The starting design was a 116-residue nanobody (VHH) modelled against a DUF3010 domain-containing protein from Gammaproteobacteria.

Target sequence: MKIFAVELKGKEANLCLLSLKQGMFSIPDCRSQKLVLSDAFDNQQMRQFQKSFQKLIEDYQVEHVVIKTRETRGKHAGSAESFKMETAIQLIADLDVTFISNADIKEKLKRNPLSVDFRGTGLRQFQENAFVAGYAFLSK

Starting nanobody: QLQLVESGGGLVQAGGSLRLSCTASGSTFSMGWFRQGPGKEREFVAYIWWNGGNTFYADSVKGRFTISRDNAKNTLYLQMNSLKSEDTAVYYCAAQEDVVDEEPVWGKGTRVTVSS

Numbering runs sequentially along each chain and follows no antibody scheme. All structures and binding effects here are computed estimates that experiments would have to confirm.

The nanobody's F44, Y47, W49, F56, Q96 and P104 gathered around the target's L20–F25 stretch, and its V99 made a backbone-to-backbone hydrogen bond with target I27. Binder F29 and W50 lay against target F25 and V116, while binder N51 and N54 reached the target loops around P113 and K140. Each mutant was compared with the reference, the best design up to that point.

## Mutant 1: W49S

W49S was predicted to weaken binding severely. The tryptophan had rested against target L20, F25, Y135 and S139 and hydrogen-bonded to the G23 backbone. Serine is probably too small to bridge those residues, though the mutant gave no reliable pose to inspect.

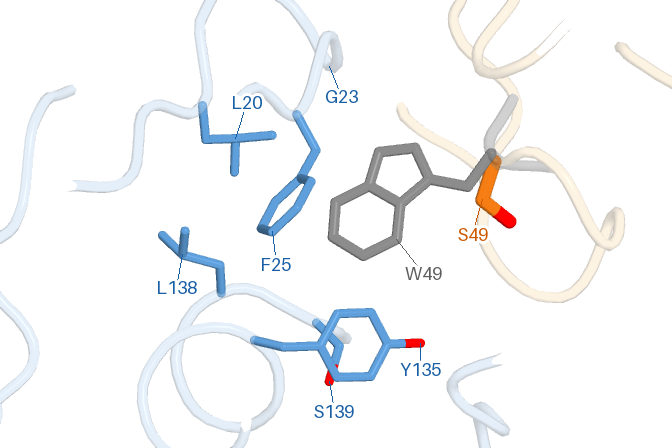
W49S laid onto the reference pose near target L20, G23, F25 and Y135, with the old side chain gray, the new one orange and target residues blue. Only one of the repeated predictions is pictured each time, with dashes for its possible hydrogen bonds; a bond that most other predictions lack is treated as absent in the text.

## Mutant 2: W49T

Threonine at the same position, W49T, also ranked far lower. The nanobody could not be placed with confidence. Threonine's extra methyl group presumably did little to replace a broad indole ring against target F25 and Y135.

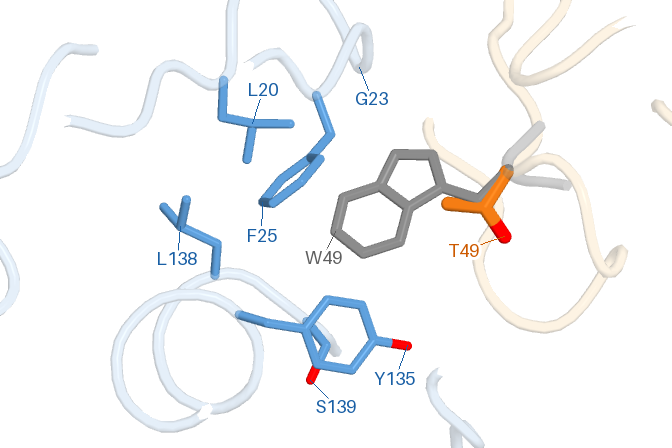
W49T overlaid on the reference pose, with target L20, F25, Y135 and S139.

## Mutant 3: Y47E

Predicted affinity fell sharply with Y47E. The tyrosine had covered target G23 and M24, and no dependable complex emerged with glutamate. A carboxylate may be costly to bury beside a methionine and backbone carbonyls.

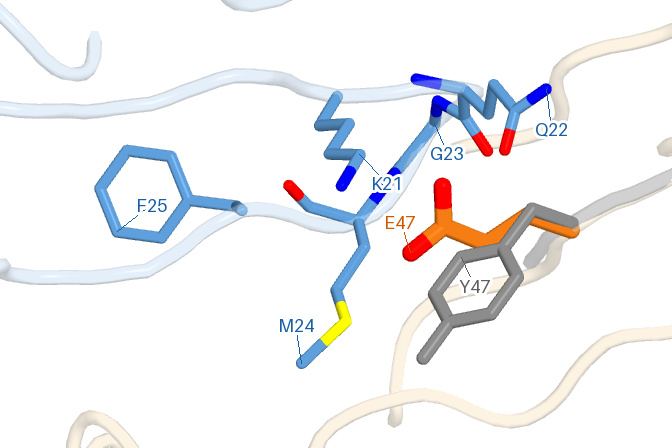
Y47E superimposed on the reference pose beside target Q22, G23 and M24.

## Mutant 4: D101N

D101N left predicted affinity about the same and was not kept. Aspartate had only grazed target M24 and S26, and asparagine grazed S26 alone. Binder W50 also lost its packing on target F25. The charge at this peripheral position seemed to matter little.

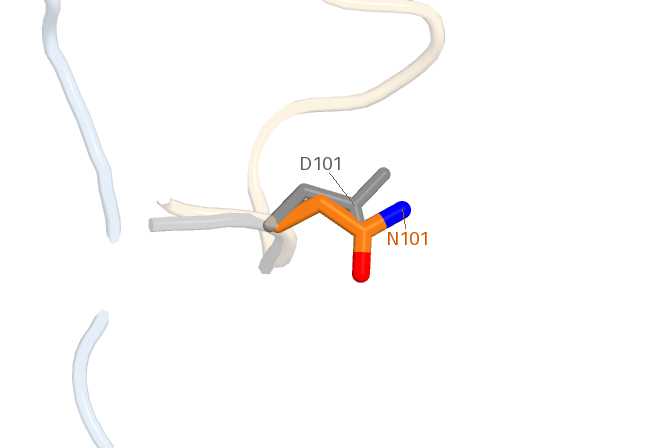
The D101N replacement, with no target residue near enough to be drawn.

## Mutant 5: P104G

The P104G replacement was predicted to diminish binding. Proline had sat against target M24, whereas the mutant's placement was uncertain. Glycine removes that nonpolar ring and may also loosen the end of the binder's CDR3 loop.

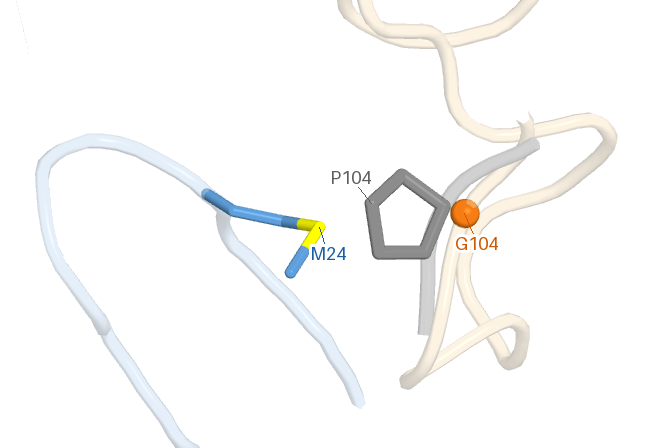
P104G beside target M24.

## Mutant 6: Y47N

Y47N ranked about level with the reference, so tyrosine stayed. Asparagine gave up the packing on target M24 but still met G23 and hydrogen-bonded to its backbone. Elsewhere, binder F34 and W50 gained packing on target Q22 and S115 respectively, binder N54 hydrogen-bonded to target Y135, and W50 left target F25. The ring thus appeared replaceable, which pointed to charge or shape as glutamate's problem.

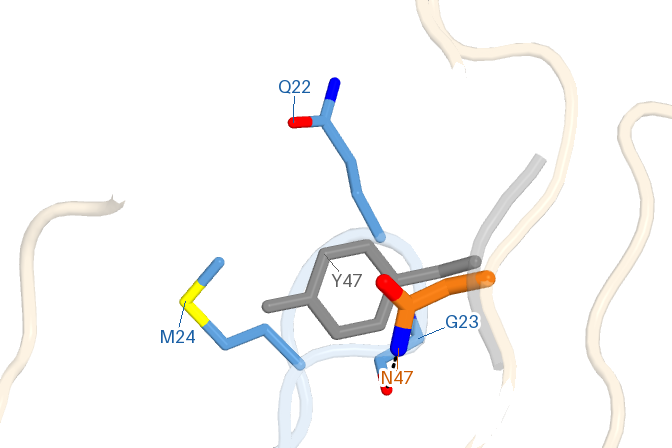
Y47N with target Q22, G23 and M24.

## Mutant 7: N51Y

With N51Y, the nanobody was much less likely to bind, by the model. Asparagine had hydrogen-bonded to the backbone of target P113. No trustworthy pose was found for tyrosine, whose ring may have been too bulky to fit against this loop.

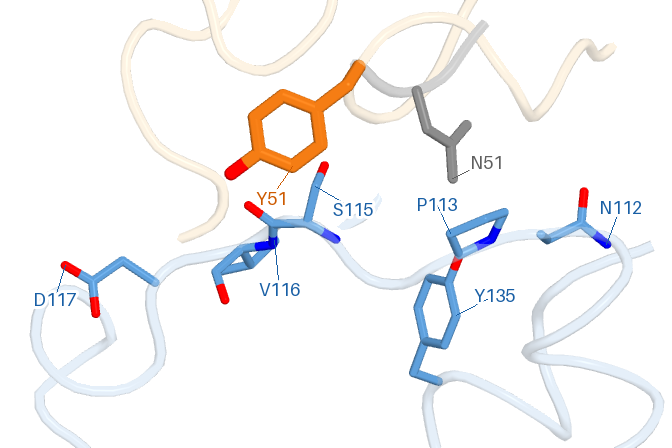
N51Y laid onto the reference pose near target N112, P113, S115 and Y135.

## Mutant 8: W49M

W49M was predicted to diminish binding greatly, and it yielded no convincing complex. Methionine is hydrophobic, but it offers neither a flat face for target F25 and Y135 nor a side-chain donor for the G23 backbone. Together with serine and threonine, it suggested that this site needed the indole's combination of size, shape and hydrogen bonding.

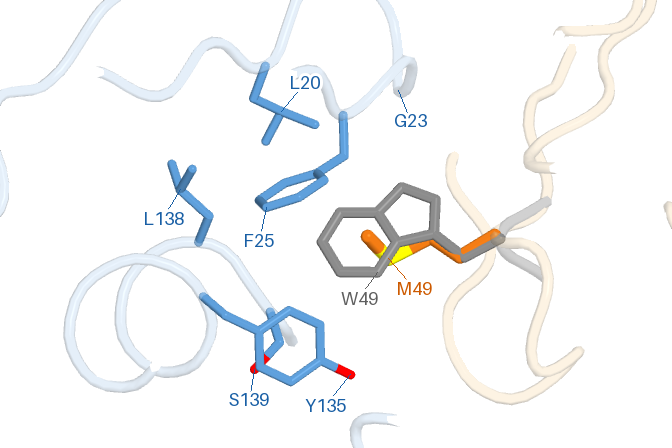
W49M overlaid on the reference pose among target G23, F25, Y135 and L138.

## Mutant 9: N54H

The N54H mutant ranked far lower. Asparagine had fitted against target N112 and S139, hydrogen-bonding to N112 and the K140 backbone. Histidine is polar too, but its larger ring probably could not match the amide's geometry. Its own contacts could not be reliably modelled.

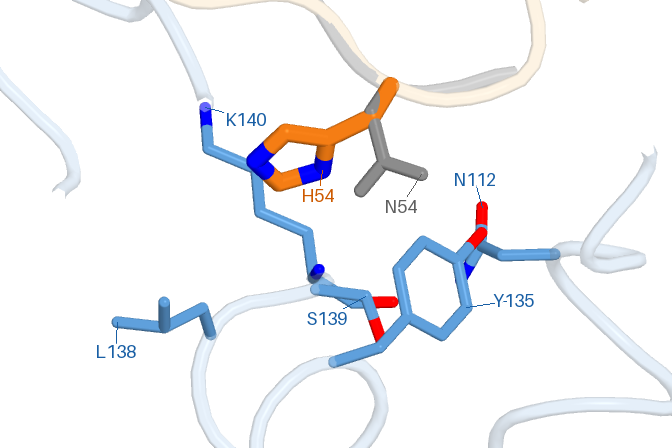
N54H set onto the reference pose by target N112, S139 and K140.

## Mutant 10: D98G

D98G was predicted to strengthen binding, and this mutant became the reference. Aspartate had only brushed target G120, and glycine made no consistent contact. However, neighbouring binder V99 gained packing on target T121, and binder W50 traded its hydrogen bond to target S115 for one to the L114 backbone. Added flexibility or the removal of an unpaired charge may have let CDR3 settle more comfortably.

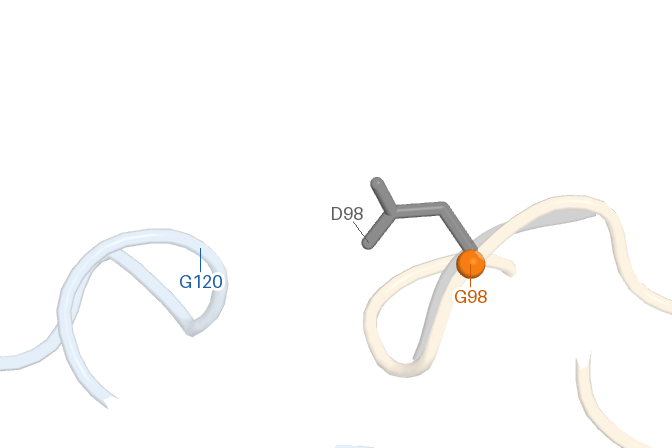
D98G near target G120.

## Mutant 11: W50R

Predicted affinity rose sharply with W50R, which was carried forward alongside D98G. Tryptophan had contacted target F25, L114, S115, V116 and Y135 and hydrogen-bonded to the L114 backbone, while arginine packed only on S115. Binder F29 picked up packing on target F25. Meanwhile, binder W49 lost target L20, and binder N51 and N54 lost hydrogen bonds to target Y135 and N112 respectively. A flexible, charged side chain might suit the polar surface at S115, but the contacts did not explain so large a gain.

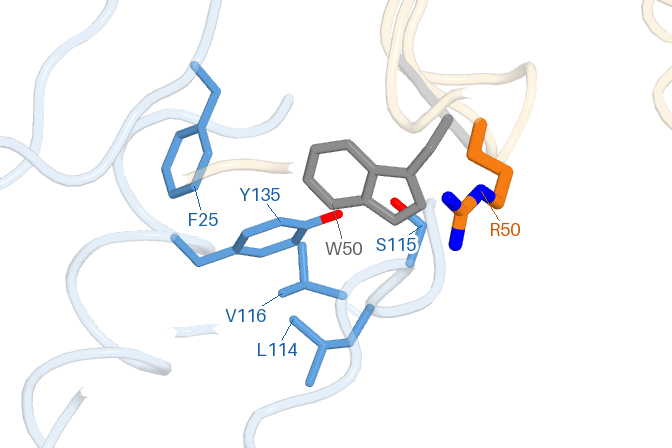
W50R with target F25, L114, S115, V116 and Y135.

## Mutant 12: N51D

N51D was predicted to boost binding and joined D98G and W50R in the reference. The hydrogen bond to the target's P113 backbone gave way to packing on N112. Binder F29 gained target S115 and binder F34 gained target M24, while binder E102 lost target P28. Aspartate kept the compact shape this spot seemed to need, and its charge may have complemented the binder's adjacent R50.

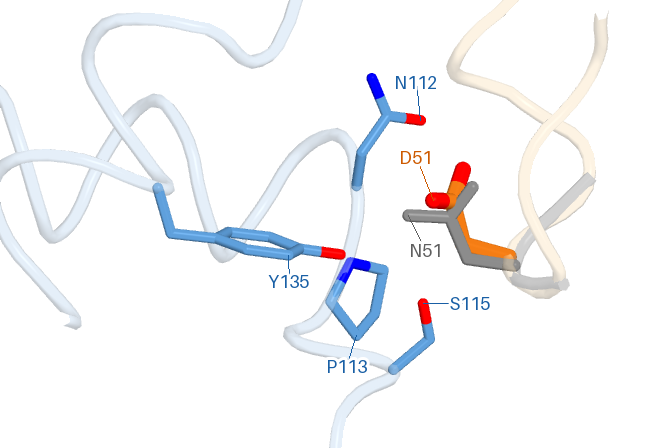
N51D beside target N112, P113, S115 and Y135.

## Mutant 13: G53N

G53N ranked lower and was set aside. Glycine had made only glancing contact with target N112, and asparagine added a hydrogen bond to the R111 backbone. However, binder D51 came away from target N112, and binder N54 lost a hydrogen bond to target S139. The new side chain apparently cost its neighbours more than it contributed.

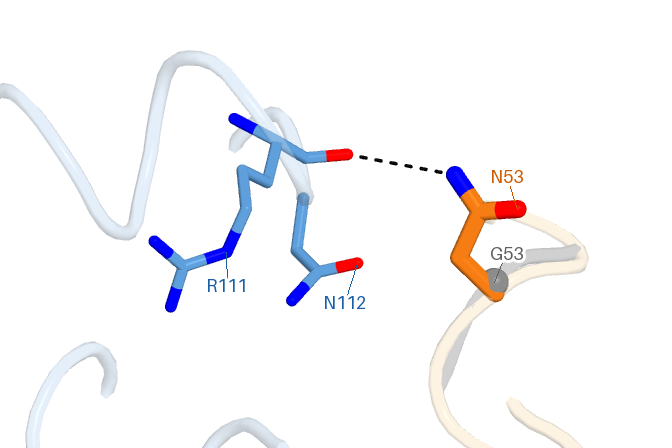
G53N next to target R111 and N112.

## Mutant 14: V100W

By the model, V100W made the nanobody less likely to bind. Valine had nestled against T121 in a target helix, whereas tryptophan merely skimmed G120. Binder E102 regained target P28, but binder F29 and F34 lost target S115 and M24 respectively. The large ring probably could not sit where the compact valine had, and valine was retained.

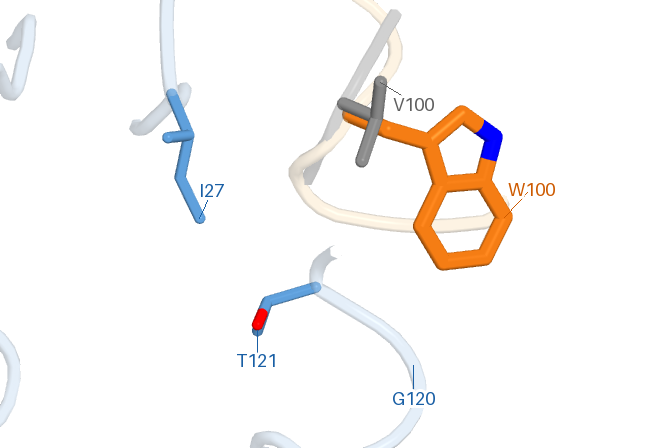
V100W with target I27, G120 and T121.

## Mutant 15: F29Y

Predicted affinity fell with F29Y, leaving the reference unchanged. Phenylalanine had packed among target F25, S115, V116 and Y135, and tyrosine kept only V116. The added hydroxyl may have pushed the ring out of a snug, largely nonpolar site.

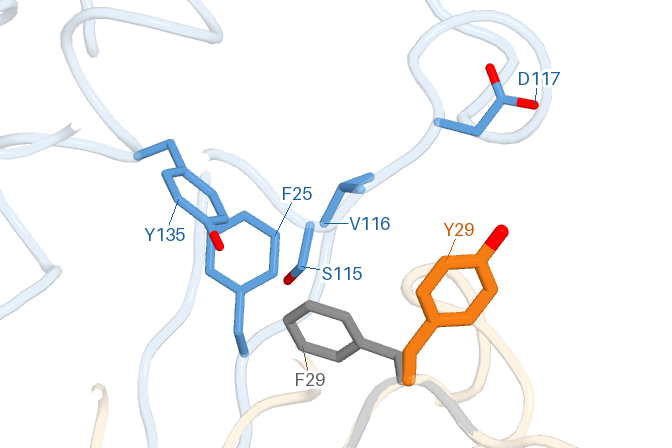
F29Y among target F25, S115, V116 and Y135.

## Mutant 16: D51F

D51F was predicted to weaken binding drastically, so aspartate stayed. It had lain against target N112, and with phenylalanine no credible pose emerged. As tyrosine had fared similarly, aromatic bulk seemed poorly tolerated here, whether the preceding residue was tryptophan or arginine.

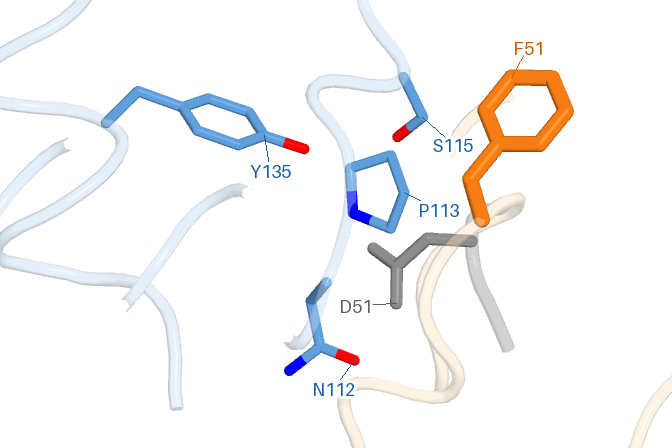
D51F laid onto the reference pose near target N112, P113, S115 and Y135.

## The best design and what the target favors

The best design was mutant 12, carrying W50R, N51D and D98G. It ranked far higher than the start, and its interface was predicted with confidence.

Final nanobody: QLQLVESGGGLVQAGGSLRLSCTASGSTFSMGWFRQGPGKEREFVAYIWRDGGNTFYADSVKGRFTISRDNAKNTLYLQMNSLKSEDTAVYYCAAQEGVVDEEPVWGKGTRVTVSS

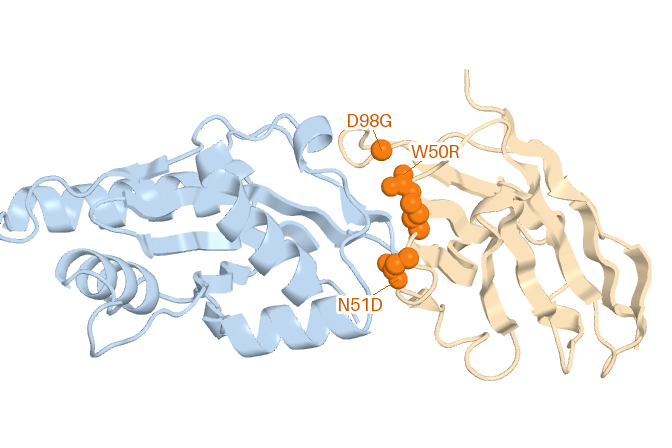
The whole final complex, with the target pale blue, the binder pale orange and the side chains that differ from the start as orange spheres.

The predictions favor aromatic residues against the target's F25 and Y135: tryptophan at binder position 49, which also hydrogen-bonded to the target's G23 backbone, and phenylalanine over tyrosine at 29. Compact nonpolar side chains suit the flanks, with binder V100 on target T121 and binder P104 on target M24. Binder F56 covered target L20, G23 and K140, and binder Q96 and V99 hydrogen-bonded to the target backbone at F25 and I27, though these binder positions were never varied.

Along the target's polar loops at N112, S115 and S139, the predictions favor binder R50, D51, G53 and N54. In the final model, R50 hydrogen-bonded to the target's S115 backbone, and N54 to its S139 and K140 backbone. Glycine is preferred over aspartate at binder position 98, while 47 accepts tyrosine or asparagine and 101 accepts aspartate or asparagine.

The binder replacements to avoid, by these predictions, are smaller side chains at 49, glutamate at 47, glycine at 104, and added bulk at 29, 51, 53, 54 or 100.